Client: This site mixes acidic and basic side chains with small nonpolar patches, spread over helices, strands and loops. How can a two-helix minibinder suit them all? The target is an Archease domain-containing protein from Candidatus Kaiserbacteria.

Target sequence: MSYSFHEHTADVRMHVESKSFPALFRQSLLGVFEFLRPIALPPKVEHTIDVRSPDSSALLVDFLNEALSQALANKETYDSVQFLSLHSGALRAKLRGHRISSFGEDIKAITYHEAKVQQDEKGVWHAHIVFDI

Starting binder: MDEKEFEELYEKALRWMFYELEYYYKVYGEVSEEALEYVLRKFRNYFERILKRYLADLEERARQ

In silico complex, binder last:
């Protein structure tokens, strides 16, 4: 007679590929808000954000958490971003989107766990991000 | 925004703050005063924003 326990974690792993560093951030943002399954309303919204981080992997995580925090507090979804500046450790950007009535999914946090932003030998950018749901 | 909704937003923000501080420590072996001040300022600004929204809703309910 025996028994065992298996840890069951609710997480989602997102992988993003893009041609440029700004496009990597844009596609990651779209991935997050697609996962959330927003019910968008007609009114348009725009916010300017500033983010500072130790490195590019953390910058992506912090960018996504900043956008998520804004969206939850304001009941909004974002479907585009314009970078006013974007460097390996800092960004200023305009987020654009719509008001929402609800989200169909929830994210508890966008984690630093195994977060990775890198450019491969062919110049293609890759991001790996884990959502805690 | 009611109290339950406020608590959920607060918990997510608190979780992000702790994760961010732990990451600074992982990268640098410490959390410098500058990094701590930055992270705390972000959390404080967000907390004040959602608290003001809670208070605005409370005032509206009291008028009705």
């Amino acid at each position: 007679m025996s028994y065992s326990f298996h840890e069951h974690t609710a997480d989602v792993r997102m992988h993003v590929e893009s041609k440029s560093f700004p496009a990597l951030f844009r596609q990651s943002l779209l991935g997050v808000f697609e996962f959330l399954r927003p019910i968008a309303l007609p009114p348009k919204v725009e916010h300017t954000i500033d983010v500072r981080s130790p490195d590019s992997s953390a910058l992506l995580v912090d960018f996504l958490n900043e956008a998520l925090s804004q969206a939850l507090a304001n009941k909004e979804t974002y479907d585009s971003v314009q970078f006013l500046s974007l460097h390996s450790g800092a960004l200023r950007a305009k987020l654009r989107g719509h008001r929402i009535s609800s989200f169909g999914e929830d994210i508890k946090a966008i984690t630093y766990h195994e977060a990775k932003v890198q450019q491969d030998e062919k110049g293609v950018w890759h991001a790996h991000i884990v959502f805690d749901i | 925004m009611d109290e339950k909704e406020f608590e959920e937003l607060y918990e997510k923000a608190l979780r992000w703050m702790f994760y961010e501080l732990e990451y600074y420590y992982k990268v640098y072996g410490e959390v410098s005063e500058e990094a701590l001040e930055y992270v705390l300022r972000k959390f404080r600004n967000y907390f004040e924003r959602i608290l003001k929204r809670y208070l605005a809703d409370l005032e509206e309910r009291a008028r009705q």

Consultant: It has to cover nonpolar surface without leaving buried polar groups unpartnered. Every structure and binding outcome here comes from a prediction model, not from measurement.

Client: The starting binder is our working design. How does it fare in a first trial with Y19V and Y23V?

Consultant: It probably binds far worse, and no reliable pose emerges. Both first-helix tyrosines lay against target Y112, with Y19 also covering target A109, and Y23 touching target P54 and A58 and hydrogen-bonding to D55. Valine presumably lacks the reach.

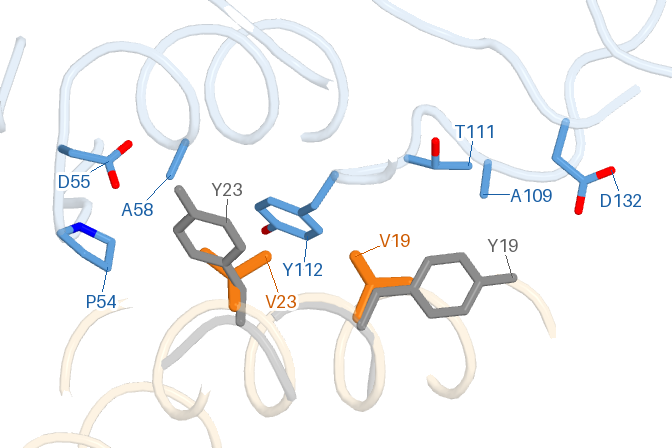
Y19V and Y23V, laid onto the earlier pose near target D55, A109 and Y112, with old side chains gray, new ones orange and target residues blue. Only one of the repeated predictions is pictured each time, with dashes for its possible hydrogen bonds; the text goes by what most predictions agree on, which may be fewer bonds.

Client: Should L9A, E20M and Y46D go forward?

Consultant: No; they seem to undermine binding severely, leaving no dependable pose. Binder L9 covered target L72, E20 touched target Y112, and second-helix Y46 rested on target S69 and A73. Shrinking two packing residues and adding an acid near target E66 could each contribute.

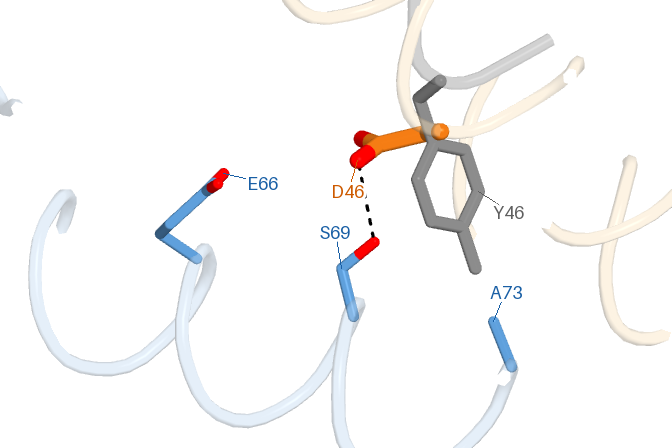
Y46D near target E66, S69 and A73.

Client: K12R with Y38I: helps, hurts or neutral?

Consultant: Predicted to help, so this becomes the working design. Binder R12 keeps lysine's salt bridge to target D106 and hydrogen bond to the I107 backbone, while packing against K108 instead of L72. Binder I38 still touches target R52 but loses tyrosine's backbone bond. The second helix also gains contacts with target D62 and E66, suggesting better seating, though neither change can claim sole credit.

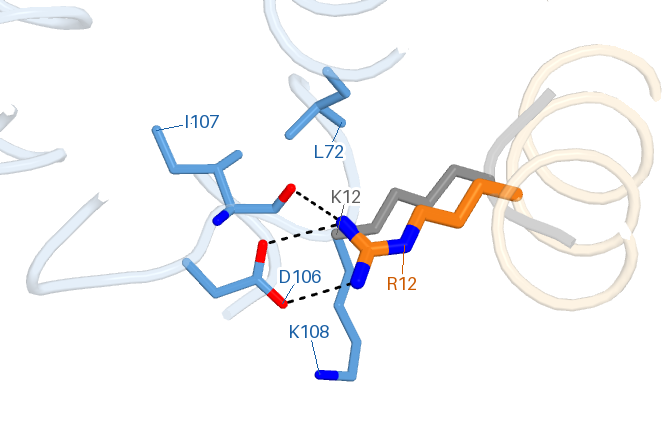
K12R among target L72, D106, I107 and K108.

Client: How do L9Y, R12K and E20R compare with that?

Consultant: They probably underperform it. Binder Y9 adds a hydrogen bond to target S69, K12 keeps the D106 bridge, and R20 turns repulsion from target D62 into a salt bridge. Yet binder W16 loses its hold on target L68, S69 and the K108 backbone. Attractive local gains may come with a less favorable overall fit.

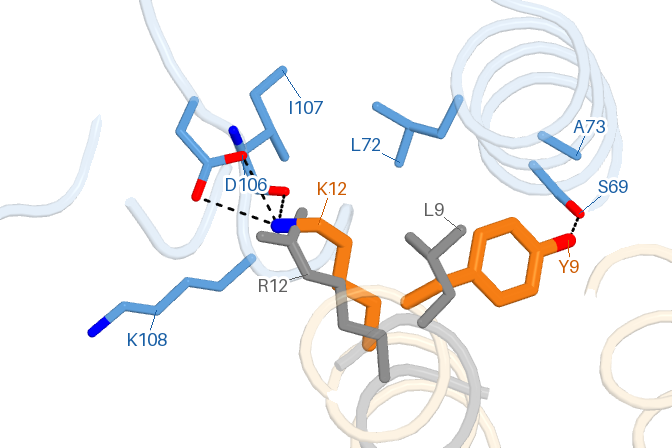
R12K and L9Y beside target S69, L72 and D106.

Client: Are L9A, I38Y and N45P worth adopting?

Consultant: No; predicted binding falls sharply. Binder Y38 regains its bond to the target R52 backbone, but A9 no longer reaches target L72, and P45 loses asparagine's hydrogen bond to target E66. Proline, lacking a backbone NH, may also distort the second helix.

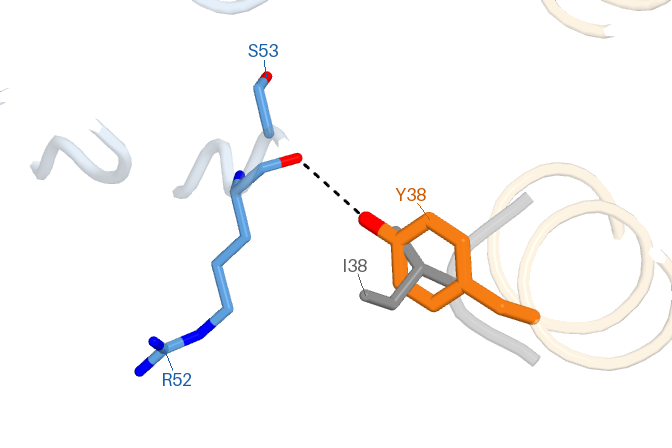
I38Y beside target R52 and S53.

Client: What is your rating for Y28I with E34H?

Consultant: They are expected to hurt. Binder I28 still touches target P54 but cannot make tyrosine's hydrogen bonds to that residue's backbone and to D55. Position 34 barely engaged the target anyway. The second helix also loses contacts with target D62 and E66, so the effect may spread beyond the loop.

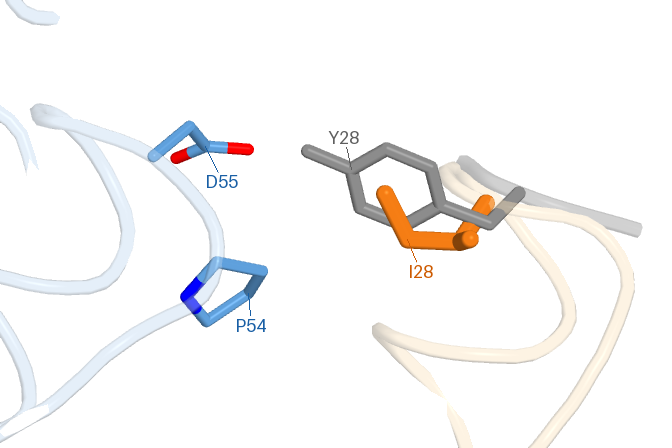
Y28I at target P54 and D55.

Client: Evaluate R15W, Y19E and Y24W.

Consultant: They probably fall far below the working design. Binder W15 finds target A109 and T111, and W24 adds target S53 to its P54 contact. But E19 gives up tyrosine's packing on target A109 and its hydrogen bond to D132. An acid in that aspartate's neighborhood is a plausible liability.

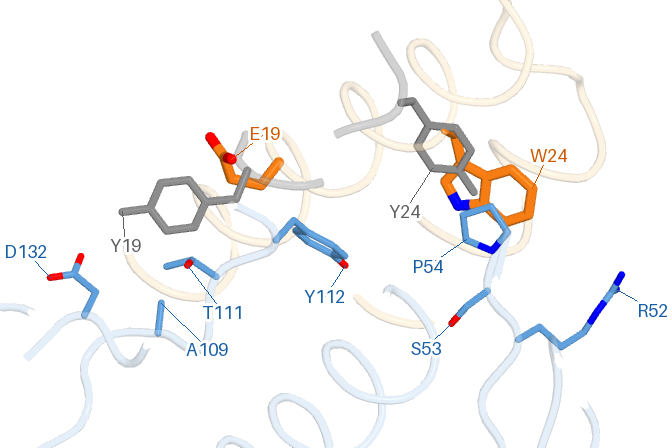
Y19E and Y24W near target P54, A109, Y112 and D132.

Client: Should we take up R15Q, E20T and R53L?

Consultant: No; modelled binding suffers badly. Binder T20 removes a charge near target D62 and hydrogen-bonds to Y112, while L53 keeps target A73 but loses arginine's bond to N74. Neither residue at position 15 has a steady partner. These contacts hardly explain so large a drop.

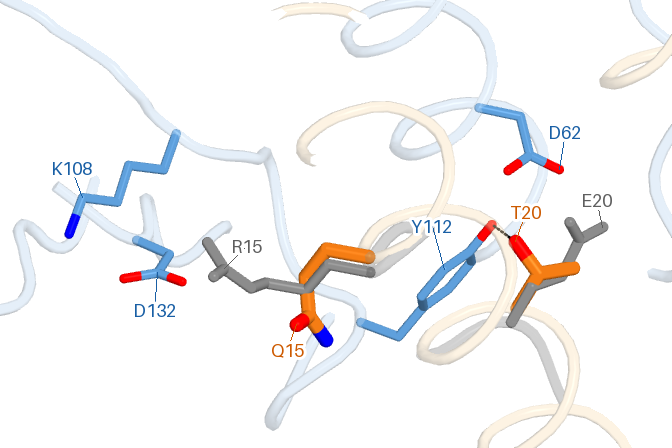
E20T and R15Q near target D62, K108, Y112 and D132.

Client: Do Y19W, Y28S and R49M help or hurt?

Consultant: They hurt, by the prediction. Binder W19 adds target T111 but loses the D132 bond, and S28 falls short of the target's P54 loop. Binder R49 bridged to target E66, hydrogen-bonded to S69 and Q70, and touched A73. Methionine keeps only packing on Q70, offering length without the charged, hydrogen-bonding tip.

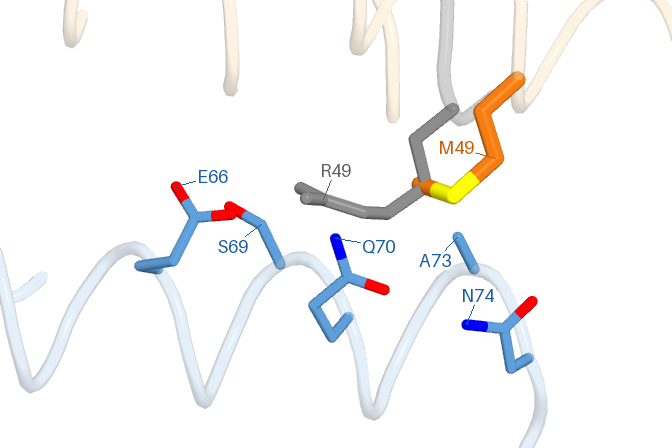
R49M facing target E66, S69, Q70 and A73.

Client: Where does a trial of K42R and N45R stand?

Consultant: It probably matches the working design, which stays unchanged. Binder R42 repeats lysine's bonds to target D62 and the R52 backbone. Binder R45 replaces a hydrogen bond to target E66 with a salt bridge, and Y46 gains bonds to E66 too. Surface salt bridges compete with water, which may limit the benefit.

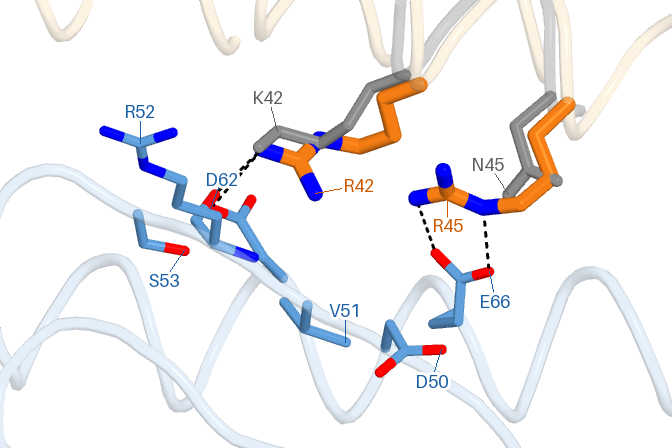
K42R and N45R near target R52, D62 and E66.

Client: Do L9H, Y24F and V27I belong in the next round?

Consultant: No; they seem to weaken binding greatly. Binder H9 still touches target L72, F24 still touches target P54, and position 27 loses only a glancing contact with target D55. Binder W16 again slips from target L68 and S69, but the changed residues' own contacts leave the size of the loss unexplained.

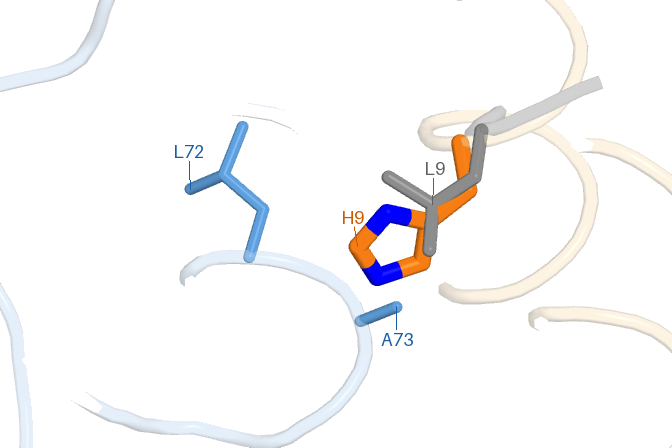
L9H beside target L72 and A73.

Client: Rate E5Y with Y23I.

Consultant: Predicted to hurt badly, with no trustworthy pose. Binder E5 formed a salt bridge with target K75, which tyrosine cannot do. Binder Y23 lay against target A58 and Y112 and bonded to D55. Isoleucine, like valine earlier, supplies neither the flat ring nor the hydroxyl.

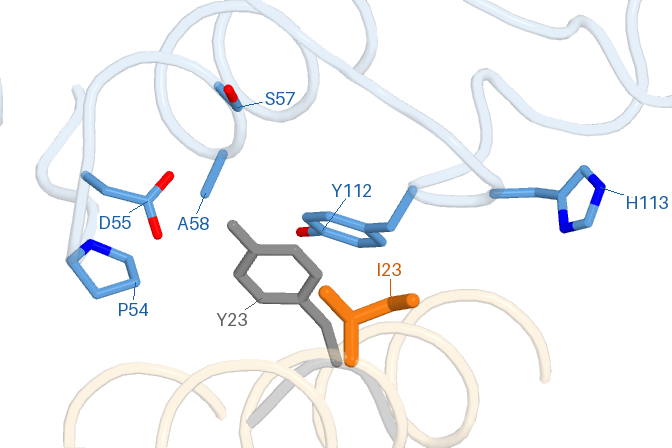
Y23I, laid onto the earlier pose, near target D55, A58 and Y112.

Client: What effect do L9F and R15E have?

Consultant: They probably leave binding much weaker. Binder F9 keeps leucine's contact with target L72, while E15 puts a negative charge near target D132. Although R15 had no steady partner, its positive charge may suit that area. The larger ring at position 9 could also disturb the fit.

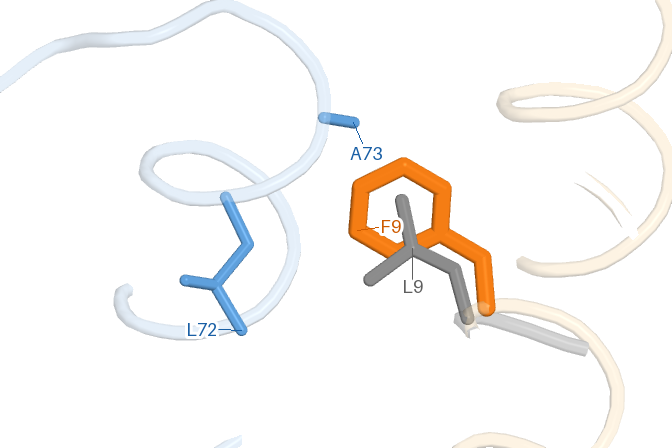
L9F next to target L72 and A73.

Client: Would you carry Y46R and R53Y forward?

Consultant: No; they appear to reduce binding. Binder R46 stays against target S69 and forms a salt bridge with E66, but binder N45 loses its own bond to that glutamate. Binder Y53 only grazes target A73 and drops the N74 bond. The new charge pair apparently cannot offset what is lost.

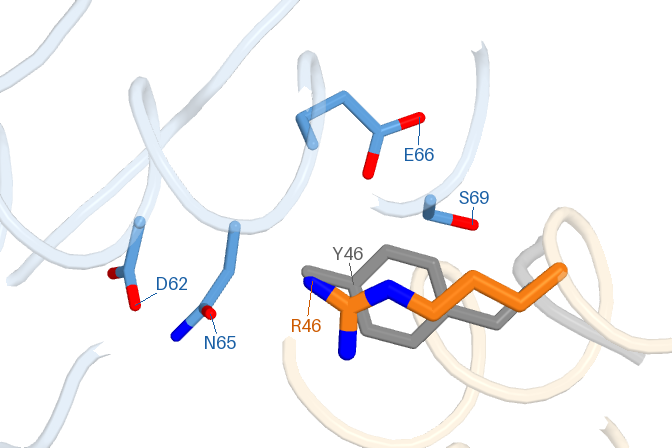
Y46R near target N65, E66 and S69.

Client: And your verdict on R15D with R49Q?

Consultant: A large predicted loss. Binder D15, like the arginine, has no steady contact. Binder Q49 retains a hydrogen bond to target Q70 but loses E66, S69 and A73. As with methionine, a neutral residue reproduces only part of arginine's network, though the new acid may share the blame.

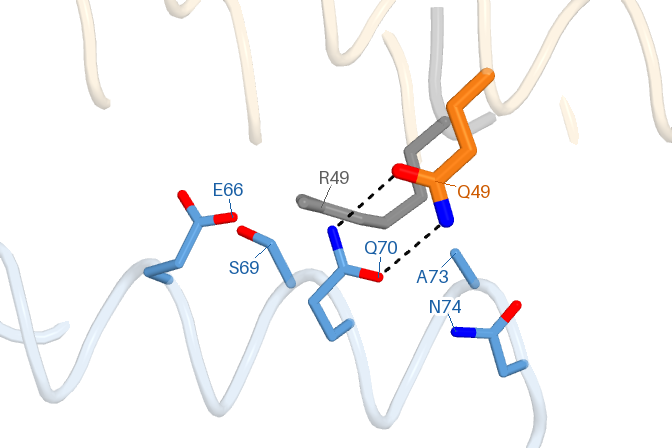
R49Q opposite target E66, S69, Q70 and A73.

Client: How does the binder do with E5T and T in place of Y24, that is, Y24T?

Consultant: Probably far worse than the working design. Binder T5 merely brushes target L72 and K75, without the salt bridge, and T24 no longer covers target P54. Threonine seems too short for either job, and its branching is also unfavorable in a helix.

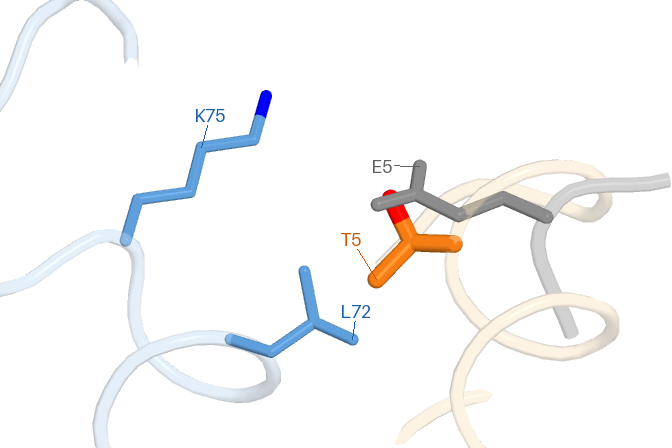
E5T near target L72 and K75.

Client: Should E20Q, Y23F and E34D be included?

Consultant: No; computed binding drops steeply. Binder Q20 barely meets target D62 and Y112, and D34 loses a marginal contact with target R52. Binder F23 keeps target A58 and Y112 but loses D55, and binder Y28 loses its hydrogen bonds to that loop as well. This suggests the hydroxyl at position 23 matters, without isolating it.

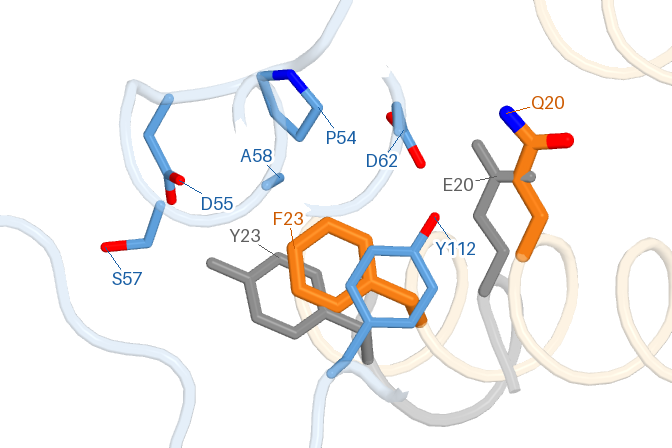
Y23F and E20Q near target D55, A58, D62 and Y112.

Client: How would you rate W16N, K42R and N45R together?

Consultant: Predicted to help, making this the working design. Binder W16 packed against target N65, L68, S69 and A109, whereas asparagine only skims N65 and I110. Binder R42 and R45 bridge to target D62 and E66, and binder Y46 gains packing on N65 and bonds to E66. The arginine pair alone was neutral, so W16N appears to make the difference, at least alongside them. Removing a bulky ring may let the helices settle, but the contacts do not establish that.

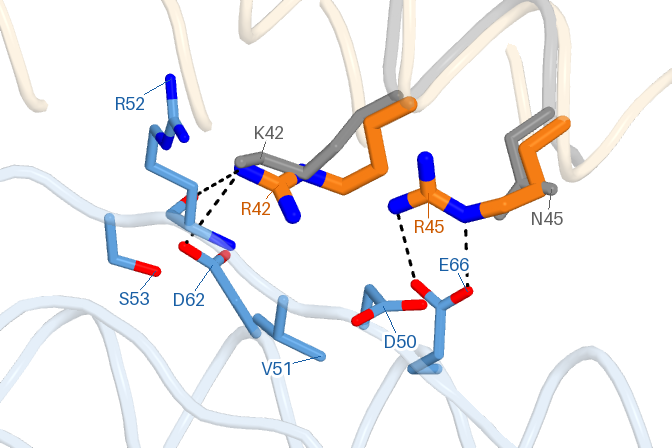
K42R and N45R with target R52, D62 and E66.

Client: Evaluate R12H, E20M and Y23A against that design.

Consultant: They probably underperform it by a wide margin, yielding no credible pose. Binder R12 held target D106, I107 and K108, a job for which histidine is shorter and mostly uncharged. Binder E20 and Y23 both touched target Y112, and alanine removes the ring and hydroxyl that served A58 and D55.

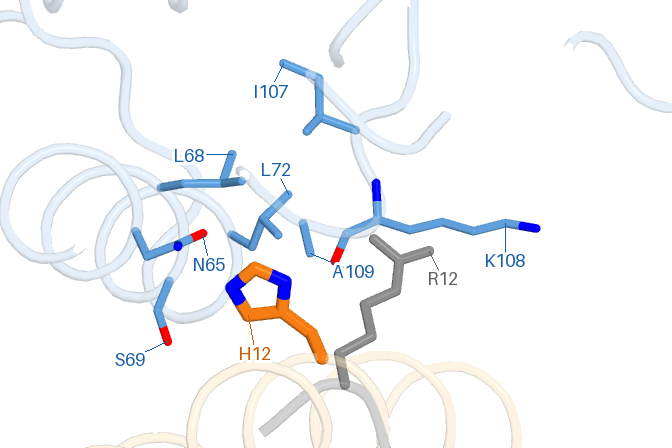
R12H near target L72, I107 and K108.

Client: Which design comes out best, and what does this target want?

Consultant: The best carries K12R, W16N, Y38I, K42R and N45R. It has a confidently modelled interface and is predicted to bind better than the start.

Final binder: MDEKEFEELYERALRNMFYELEYYYKVYGEVSEEALEIVLRRFRRYFERILKRYLADLEERARQ

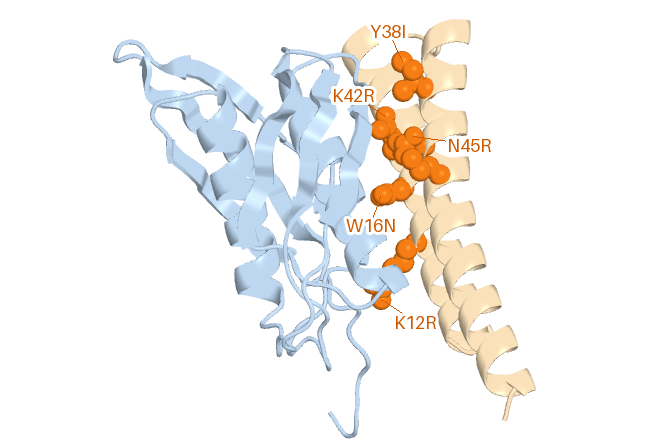
The final complex, with the target pale blue, the binder pale orange and side chains that differ from the start as orange spheres.

Consultant: On the binder's first helix, the predictions favor tyrosines at 19, 23, 24 and 28, covering target Y112, A58 and P54, with hydroxyls at 23 and 28 for D55. They favor leucine at 9 against target L72, arginine at 12 for target D106 and the I107 backbone, and asparagine over tryptophan at 16.

On the second helix, they favor isoleucine at 38 against target R52 and a positive residue at 42 for target D62. Around target E66, they favor a hydrogen-bond donor at 45, tyrosine at 46 and arginine at 49, with another arginine at 53 reaching target N74.

They disfavor shrinking the tyrosines, acids at 15, 19 or 46, proline within the helix, and neutralizing binder R49. Even binder E20, despite its charge near target D62, is never replaced in a variant that improves. Because the changes came in groups, these preferences are inferences, and an added contact alone is a poor guide to predicted binding.